# Nanobody variants against a group I intron endonuclease from Kurthia

Target sequence: MDHRKELKEQYKEIKIEAGIYTITNTQSGDVYVGELNNLKRLNGIQFQLKTNTHNIKKLQADWNELGEGGFKFEVIEVIKQPETGYFDMKKELEKRQLHWIEQLSPAYNA

Starting nanobody, numbered sequentially rather than by an antibody scheme: EVQLLESGGGEVQPGGSLRLSCAASGFAVSERVNSWYRQAPGKQREWVSTIAIKGILMYAESVKGRFTISRDNAKNTLYLQMSSLRAEDTAVYYCATRERLYGLSGIGDKYYWGQGTLVTVKP

Predicted structure:
């Protein structure tokens, strides 16, 4: 199989995936639960933390103290979108984020 | 009123096992996020494991696969089953519970700690 063709096919299959992610402080165990309508934008979240522009003050402060190596990023749910019919991705993301906040009681989402 | 009392620490050979217990009072372990931490001599306290309110389990990478956190709601007790112990696991182990607080500066969390139990893994 042509390696270049396989990469293009994989990219097409996962081009836009929305979901729920966590950022875990590996020293304290404190968690942040976030949502993105495009999970490829997780790199942008890391950029915000690197540039001191993330809106969660406690998370930003801990990042500044510990550095990137003190945190773990994980995608914990990818939202399945029905092939047909009405589907409100923004509403579904809000629902799933609240679900995970209830499950994990994340300290950074306080 | 919130109290946490750890027990089960002791001396063990490398590769051995211990089960730590944390008896809780003043709150129900099923209604809060509960965690284990440890502090080796000369080092900062570090997170080991957490059990969330709905039962999701979390572990620090250094203990994953070797330690298991659990709780017994009827006994109101948190546990840490430790296996394949190594010298670097030597530390005072603390259980902790987290209370969500609402105040003038917004929402925050307050941690309550036990007194700790010593685990020594012989060299």
């Amino acid at each position: 199989m042509d390696h270049r063709k396989e990469l293009k096919e994989q990219y097409k299959e996962i081009k836009i995936e929305a979901g729920i992610y966590t950022i875990t402080n590996t020293q304290s165990g404190d968690v942040y639960v976030g949502e993105l309508n495009n999970l490829k934008r997780l790199n942008g979240i890391q950029f915000q933390l690197k540039t001191n522009t993330h809106n969660i003050k406690k998370l930003q402060a801990d990042w500044n103290e510990l550095g990137e190596g003190g945190f773990k990023f994980e995608v914990i749910e990818v939202i399945k979108q029905p092939e047909t019919g009405y589907f409100d991705m923004k509403k579904e993301l809000e629902k799933r984020q609240l679900h995970w906040i209830e499950q994990l009681s994340p300290a950074y989402n306080a | 009123e919130v109290q946490l009392l750890e027990s089960g620490g002791g001396e063990v050979q490398p590769g051995g096992s211990l089960r730590l217990s944390c008896a809780a009072s003043g709150f129900a372990v099923s209604e809060r996020v509960n965690s284990w931490y440890r502090q080796a001599p000369g080092k900062q306290r570090e997170w080991v494991s957490t059990i969330a309110i709905k039962g999701i389990l979390m572990y620090a990478e250094s203990v994953k696969g070797r330690f298991t956190i659990s709780r017994d709601n009827a006994k109101n007790t948190l546990y840490l089953q430790m296996s394949s112990l190594r010298a670097e696991d030597t530390a005072v182990y603390y259980c902790a519970t987290r209370e969500r607080l609402y105040g003038l500066s917004g929402i925050g969390d307050k941690y309550y700690w036990g007194q700790g139990t010593l685990v020594t893994v012989k060299p």

All structures and binding effects here are computed, not measured, and may be mistaken.

## R98K

Problem: Can lysine stand in for the binder's CDR3 Arg98?

Solution: R98K is predicted to be severely damaging. Arg98 hydrogen-bonds to the backbone of target Ser105 and rests against target Ser105 and Ala107. Lysine keeps the charge but yields no reliable complex, suggesting that arginine's broad, hydrogen-bonding guanidinium group matters.

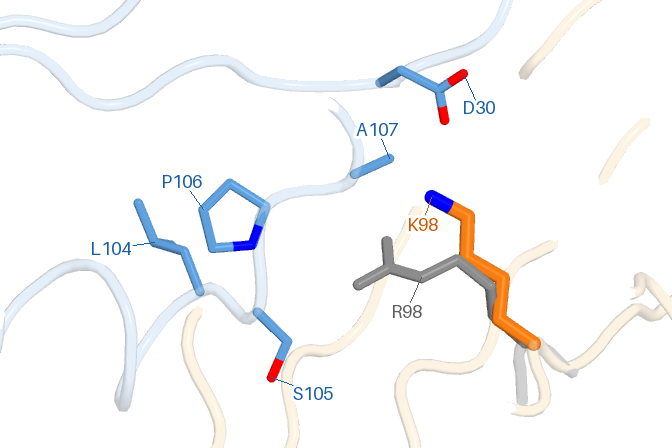
R98K laid onto the parent's pose near target Ser105 and Ala107, with the old side chain gray, the new orange and target residues blue. Only one of the repeated predictions is pictured each time, with dashes for its possible hydrogen bonds; the description keeps to bonds found in a majority of the models.

## I107Q

Problem: What happens when the binder's CDR3 Ile107 becomes a polar glutamine?

Solution: Predicted affinity increases, and I107Q enters the parent sequence. Ile107 lay against target Ala110, whereas glutamine finds no lasting partner, and binder Gln44 loses its hydrogen bond to target Gln27. These losses do not explain the gain.

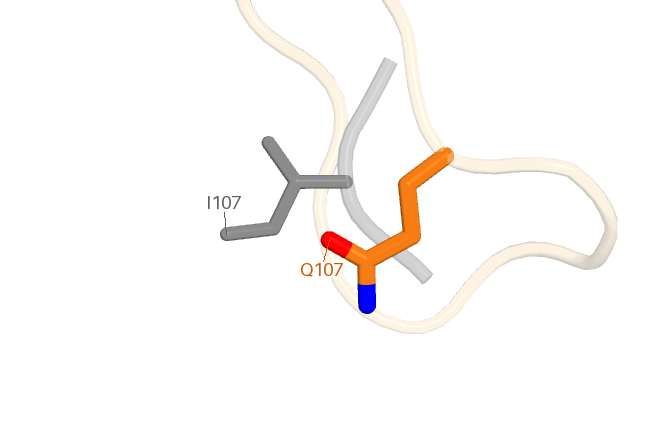
I107Q, with the old binder laid onto the new pose and no target residue close enough to draw.

## I53T+I56V+G108T

Problem: How does the binder fare with two smaller CDR2 side chains and a threonine replacing glycine in CDR3?

Solution: I53T+I56V+G108T comes out ahead in the prediction and becomes the parent sequence. Binder Val56 still meets target Gln103 and Leu104, Thr53 only grazes target Ser105, and Thr108 has no steady contact. Elsewhere, binder Lys64 gains a salt bridge to target Glu74 and Gln107 reaches target Ala110, while Arg98 leaves target Ala107. The benefit may be indirect, and no single edit can claim it.

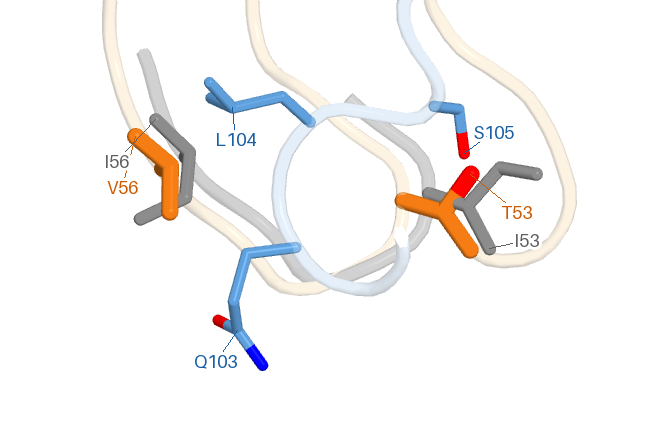
I56V and I53T beside target Gln103, Leu104 and Ser105.

## K54M+R98N+R100G

Problem: What follows from removing three positive charges across the binder's CDR2 and CDR3?

Solution: Predicted affinity decreases sharply. In the parent sequence, Lys54 forms a salt bridge with target Glu102, while Arg98 and Arg100 between them hydrogen-bond to the backbone of target Ser105 and Pro106. Methionine cannot form that bridge, asparagine is short and glycine has no side chain, which may explain why no dependable pose emerges.

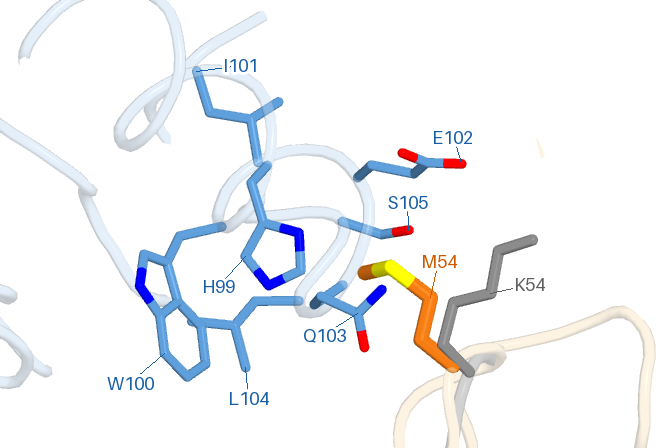
K54M on the parent's pose, near target Glu102 and Gln103.

## A52P+L104S+Q107I

Problem: How does proline at binder position 52 in CDR2 combine with serine and isoleucine in CDR3?

Solution: The variant scores far below the parent sequence. Binder Ala52 sat against target Leu104, which proline only brushes. Binder Val56 also loses that leucine, Lys54 loses target Gln103, and Lys64 loses its salt bridge. Binder position 104 has no steady contact either way, and Ile107 keeps target Ala110. Proline may distort CDR2, though its effect is not isolated.

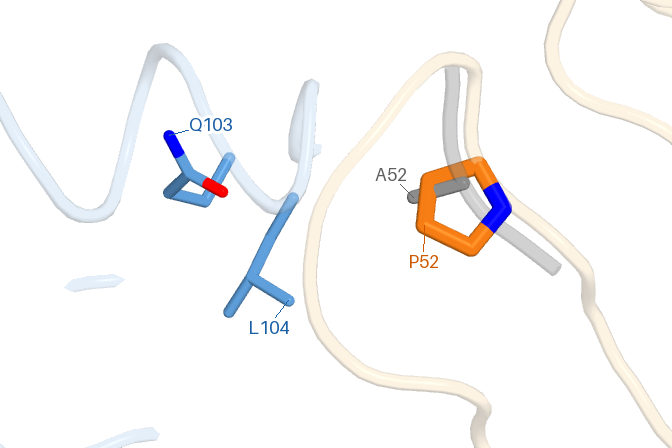
A52P beside target Gln103 and Leu104.

## T53V+R98W+Y111A

Problem: What if the binder's CDR3 gains one aromatic side chain and loses another, alongside T53V in CDR2?

Solution: These edits are predicted to diminish binding greatly. They remove the side chains that hydrogen-bond to target Ser105 (binder Arg98) and target Asp30 (binder Tyr111), and no convincing complex remains. Binder Thr53 made little contact, so those two losses are the likelier causes.

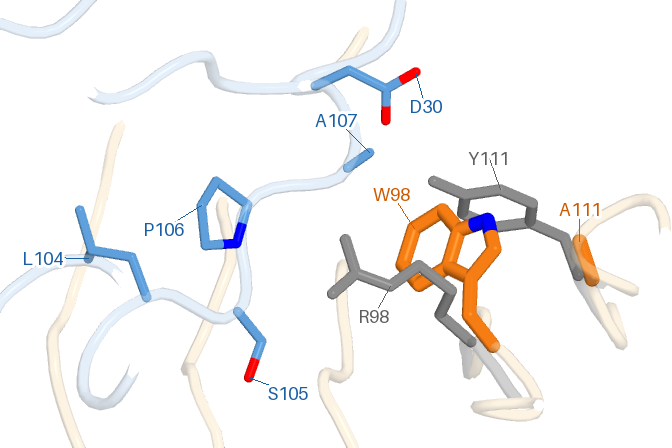
R98W and Y111A on the parent's pose, near target Asp30 and Ser105.

## V56R+R98I+R100W

Problem: What happens if the binder gains an arginine in CDR2 while two in CDR3 become hydrophobic?

Solution: The variant falls far behind in the prediction. It has no trustworthy pose, plausibly because isoleucine and tryptophan cannot reproduce the arginines' bonds to the backbone of target Ser105 and Pro106. Binder Arg56 would also bring charge near the nonpolar target Leu104.

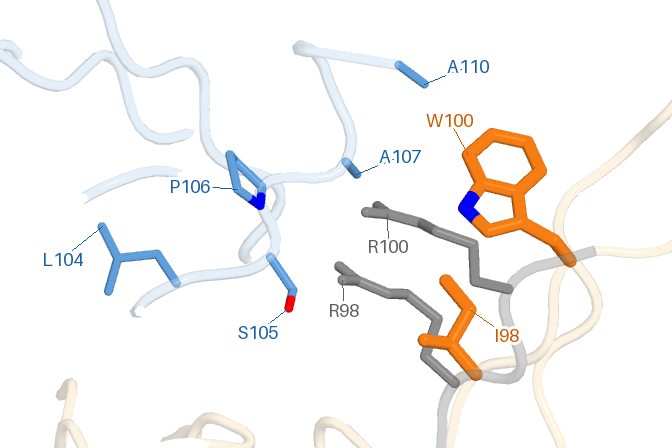
R100W and R98I on the parent's pose, near target Ser105, Pro106 and Ala107.

## K54N+R98D+D109G

Problem: How does the binder respond to neutralizing Lys54 and Asp109 while reversing the charge at 98?

Solution: The combination is predicted to be highly damaging. Binder Asp109 in CDR3 scarcely met target Ala107, so losing the salt bridge to target Glu102 and the hydrogen bond to target Ser105 probably matters more. The binder cannot be placed reliably.

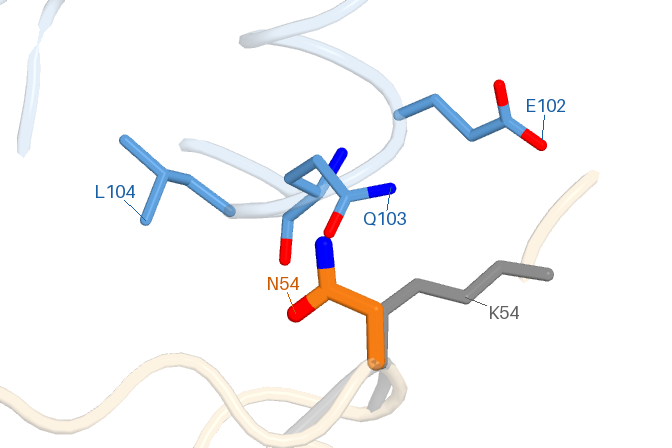
K54N on the parent's pose, beside target Glu102, Gln103 and Leu104.

## S30R+V56I+Y102L

Problem: What comes of restoring binder Ile56 together with edits in CDR1 and CDR3?

Solution: S30R+V56I+Y102L scores below the parent sequence. Ile56 touches target Gln103 and Leu104 as valine did, and binder positions 30 and 102 have no steady contacts before or after. Binder Arg98 regains target Ala107, but Lys64, Arg100 and Gln107 lose their links to target Glu74, Ser105 and Ala110, respectively. A small shift in seating may be responsible.

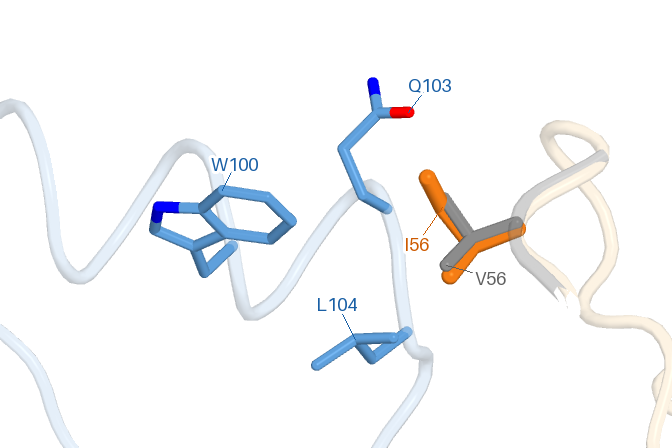
V56I beside target Trp100, Gln103 and Leu104.

## V56S+R100V+D109V

Problem: What is the effect of serine at binder position 56 and two valines in CDR3?

Solution: Predicted affinity decreases steeply. Serine offers less nonpolar surface to target Leu104, and valine cannot supply binder Arg100's hydrogen bonds to target Ser105 and Pro106. Either could contribute to the lack of a credible complex.

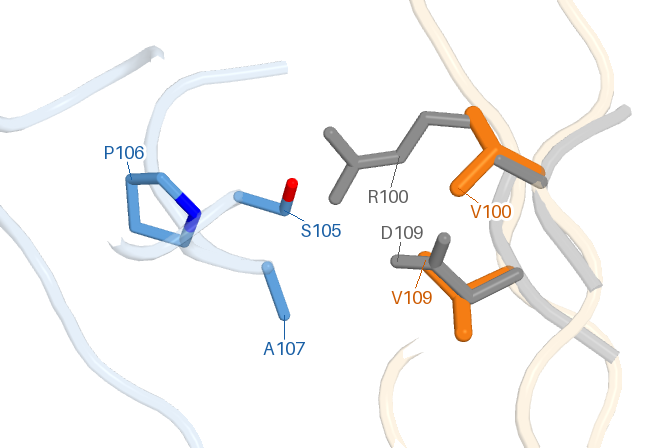
R100V and D109V on the parent's pose, near target Ser105, Pro106 and Ala107.

## K54T+V56W+R100N

Problem: How does a bulky tryptophan at binder position 56 fare with shorter, neutral residues at 54 and 100?

Solution: This variant comes out far behind in the prediction. It gives up the charged partner of target Glu102 and the arginine that reached target Ser105 and Pro106. Tryptophan might also crowd the interface, but the pose is too uncertain to tell.

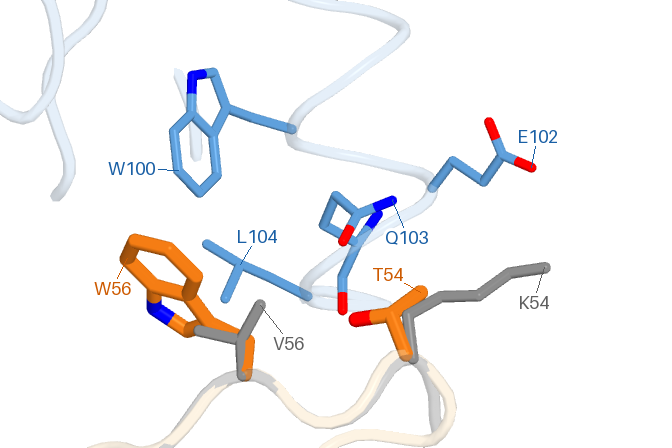
K54T and V56W on the parent's pose, near target Trp100, Glu102 and Leu104.

## R100F

Problem: Can phenylalanine replace the binder's CDR3 Arg100?

Solution: R100F alone is predicted to diminish binding severely. The ring is flat like a guanidinium group but has neither its charge nor its donors for the backbone of target Ser105 and Pro106. No well-defined complex results, suggesting that bulk is insufficient here.

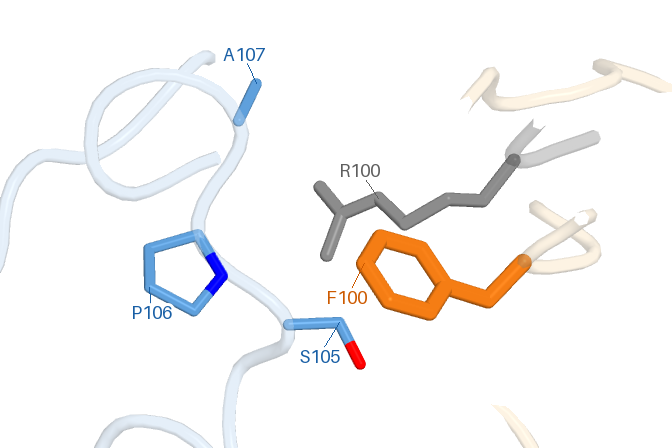
R100F beside target Ser105, Pro106 and Ala107.

## T53N+V56M+Q107V

Problem: What do asparagine and methionine in the binder's CDR2 do alongside valine in CDR3?

Solution: T53N+V56M+Q107V is predicted to boost binding and becomes the parent sequence. Binder Met56 keeps target Gln103 and Leu104 and adds target Trp100. Asn53 skims target Glu102 and Ser105, and Val107 retains target Ala110. Meanwhile, binder Lys54 loses contact with target Gln103, and Arg100 loses its bond to target Ser105. Methionine's flexible, nonpolar reach may help, although the edits cannot be separated.

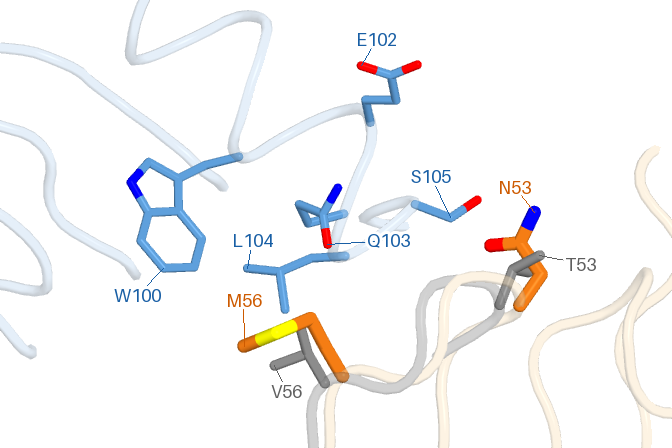
V56M and T53N near target Trp100, Glu102, Leu104 and Ser105.

## A52V+R98L+R100T

Problem: What if binder Ala52 grows to valine while Arg98 and Arg100 become leucine and threonine?

Solution: The variant scores far below the new parent sequence. Leucine cannot make binder Arg98's hydrogen bonds, now to both the backbone and side chain of target Ser105. Valine might crowd target Leu104, and binder Arg100's light contacts may matter too, but there is no reliable pose to check.

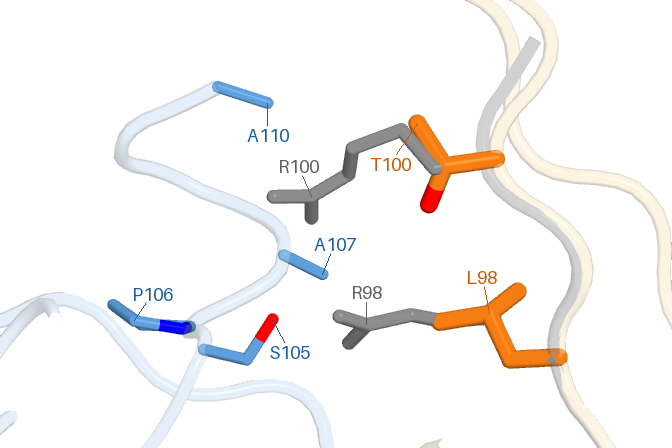
R98L and R100T on the parent's pose, near target Ser105, Pro106 and Ala107.

## R100I

Problem: Binder Arg100 now only grazes the target. Can isoleucine take its place?

Solution: R100I is predicted to be strongly damaging. Arginine lightly touched target Ser105, Pro106, Ala107 and Ala110, whereas isoleucine brushes only Ser105, and binder Arg98 gains contact with target Ala107. These modest changes hardly explain so large a penalty, which may reflect lost charge or altered loop shape.

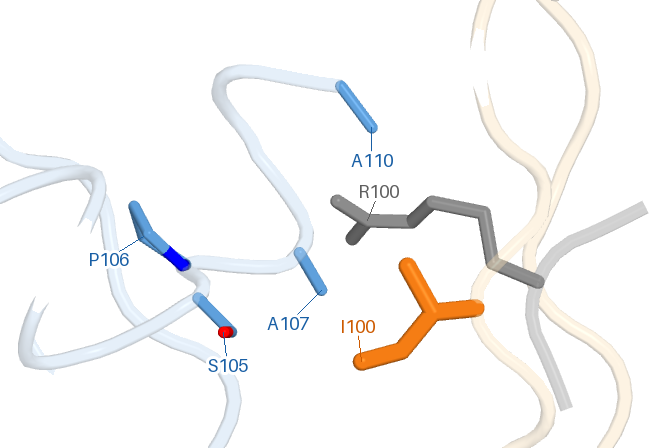
R100I near target Ser105, Pro106, Ala107 and Ala110.

## M56Q+M58V+R100S

Problem: What results from replacing two CDR2 methionines and putting serine at binder position 100?

Solution: Predicted affinity decreases greatly. Both methionines covered target Leu104, which polar glutamine and shorter valine may do less well. However, losing binder Arg100 could by itself account for the absence of a dependable complex.

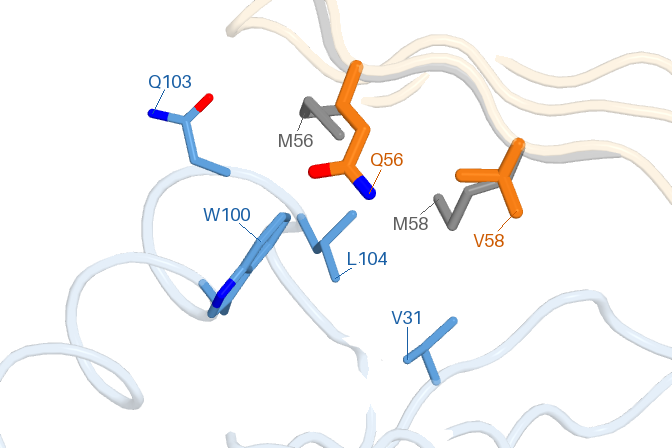
M56Q and M58V on the parent's pose, near target Val31, Trp100 and Leu104.

## K54V+R98Y+R100W

Problem: How do aromatic residues at binder positions 98 and 100 fare with valine at 54?

Solution: They come out far behind in the prediction. Tyrosine and tryptophan can donate hydrogen bonds, but probably lack arginine's fit around target Ser105, and valine cannot form a salt bridge with target Glu102. The binder's placement is left uncertain.

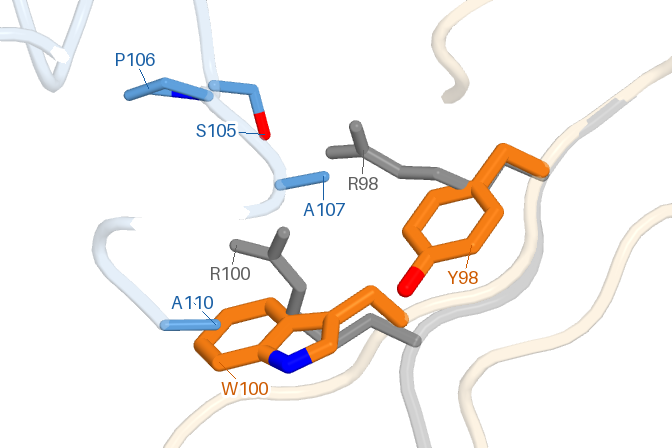
R100W and R98Y on the parent's pose, near target Ser105, Pro106 and Ala107.

## What this target wants

The best design carries I53N+I56M+I107V+G108T relative to the start and scores far above it in the prediction: EVQLLESGGGEVQPGGSLRLSCAASGFAVSERVNSWYRQAPGKQREWVSTIANKGMLMYAESVKGRFTISRDNAKNTLYLQMSSLRAEDTAVYYCATRERLYGLSGVTDKYYWGQGTLVTVKP

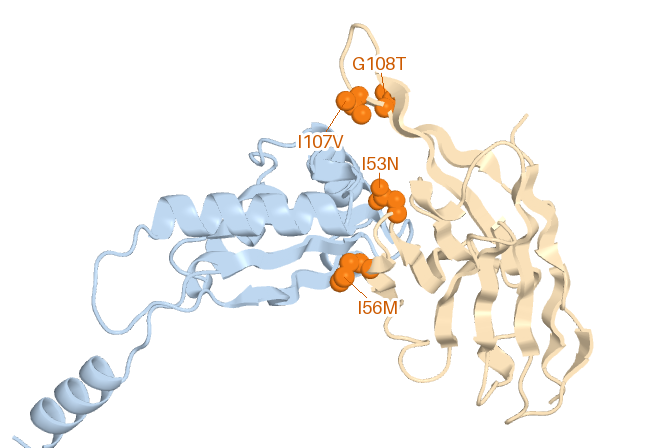
The final complex, with the target pale blue, the binder pale orange and side chains that differ from the start as orange spheres.

The predictions most clearly favor arginine at binder positions 98 and 100, beside the target loop at Ser105 and Pro106. Even lysine is a poor substitute at 98, and Arg100 matters despite its light contacts.

In CDR2, they favor small Ala52 and nonpolar Met56 and Met58 around target Leu104, with positive Lys54 facing target Glu102. These preferences are less certain because they come from combined edits. Binder position 107, near target Ala110, appears more permissive, with glutamine and valine each occurring in improved variants.

The modelled interface also uses framework aromatics Tyr37 and Trp47 around target Ser28, hydrogen bonds from binder Gln44 and Tyr111 to target Gln27 and Asp30, and salt bridges from binder Glu61 and Lys64 to target Lys72 and Glu74. None of these is tested alone.

The predictions argue against replacing either arginine and, more tentatively, against proline at binder position 52 or losing the charge at 54.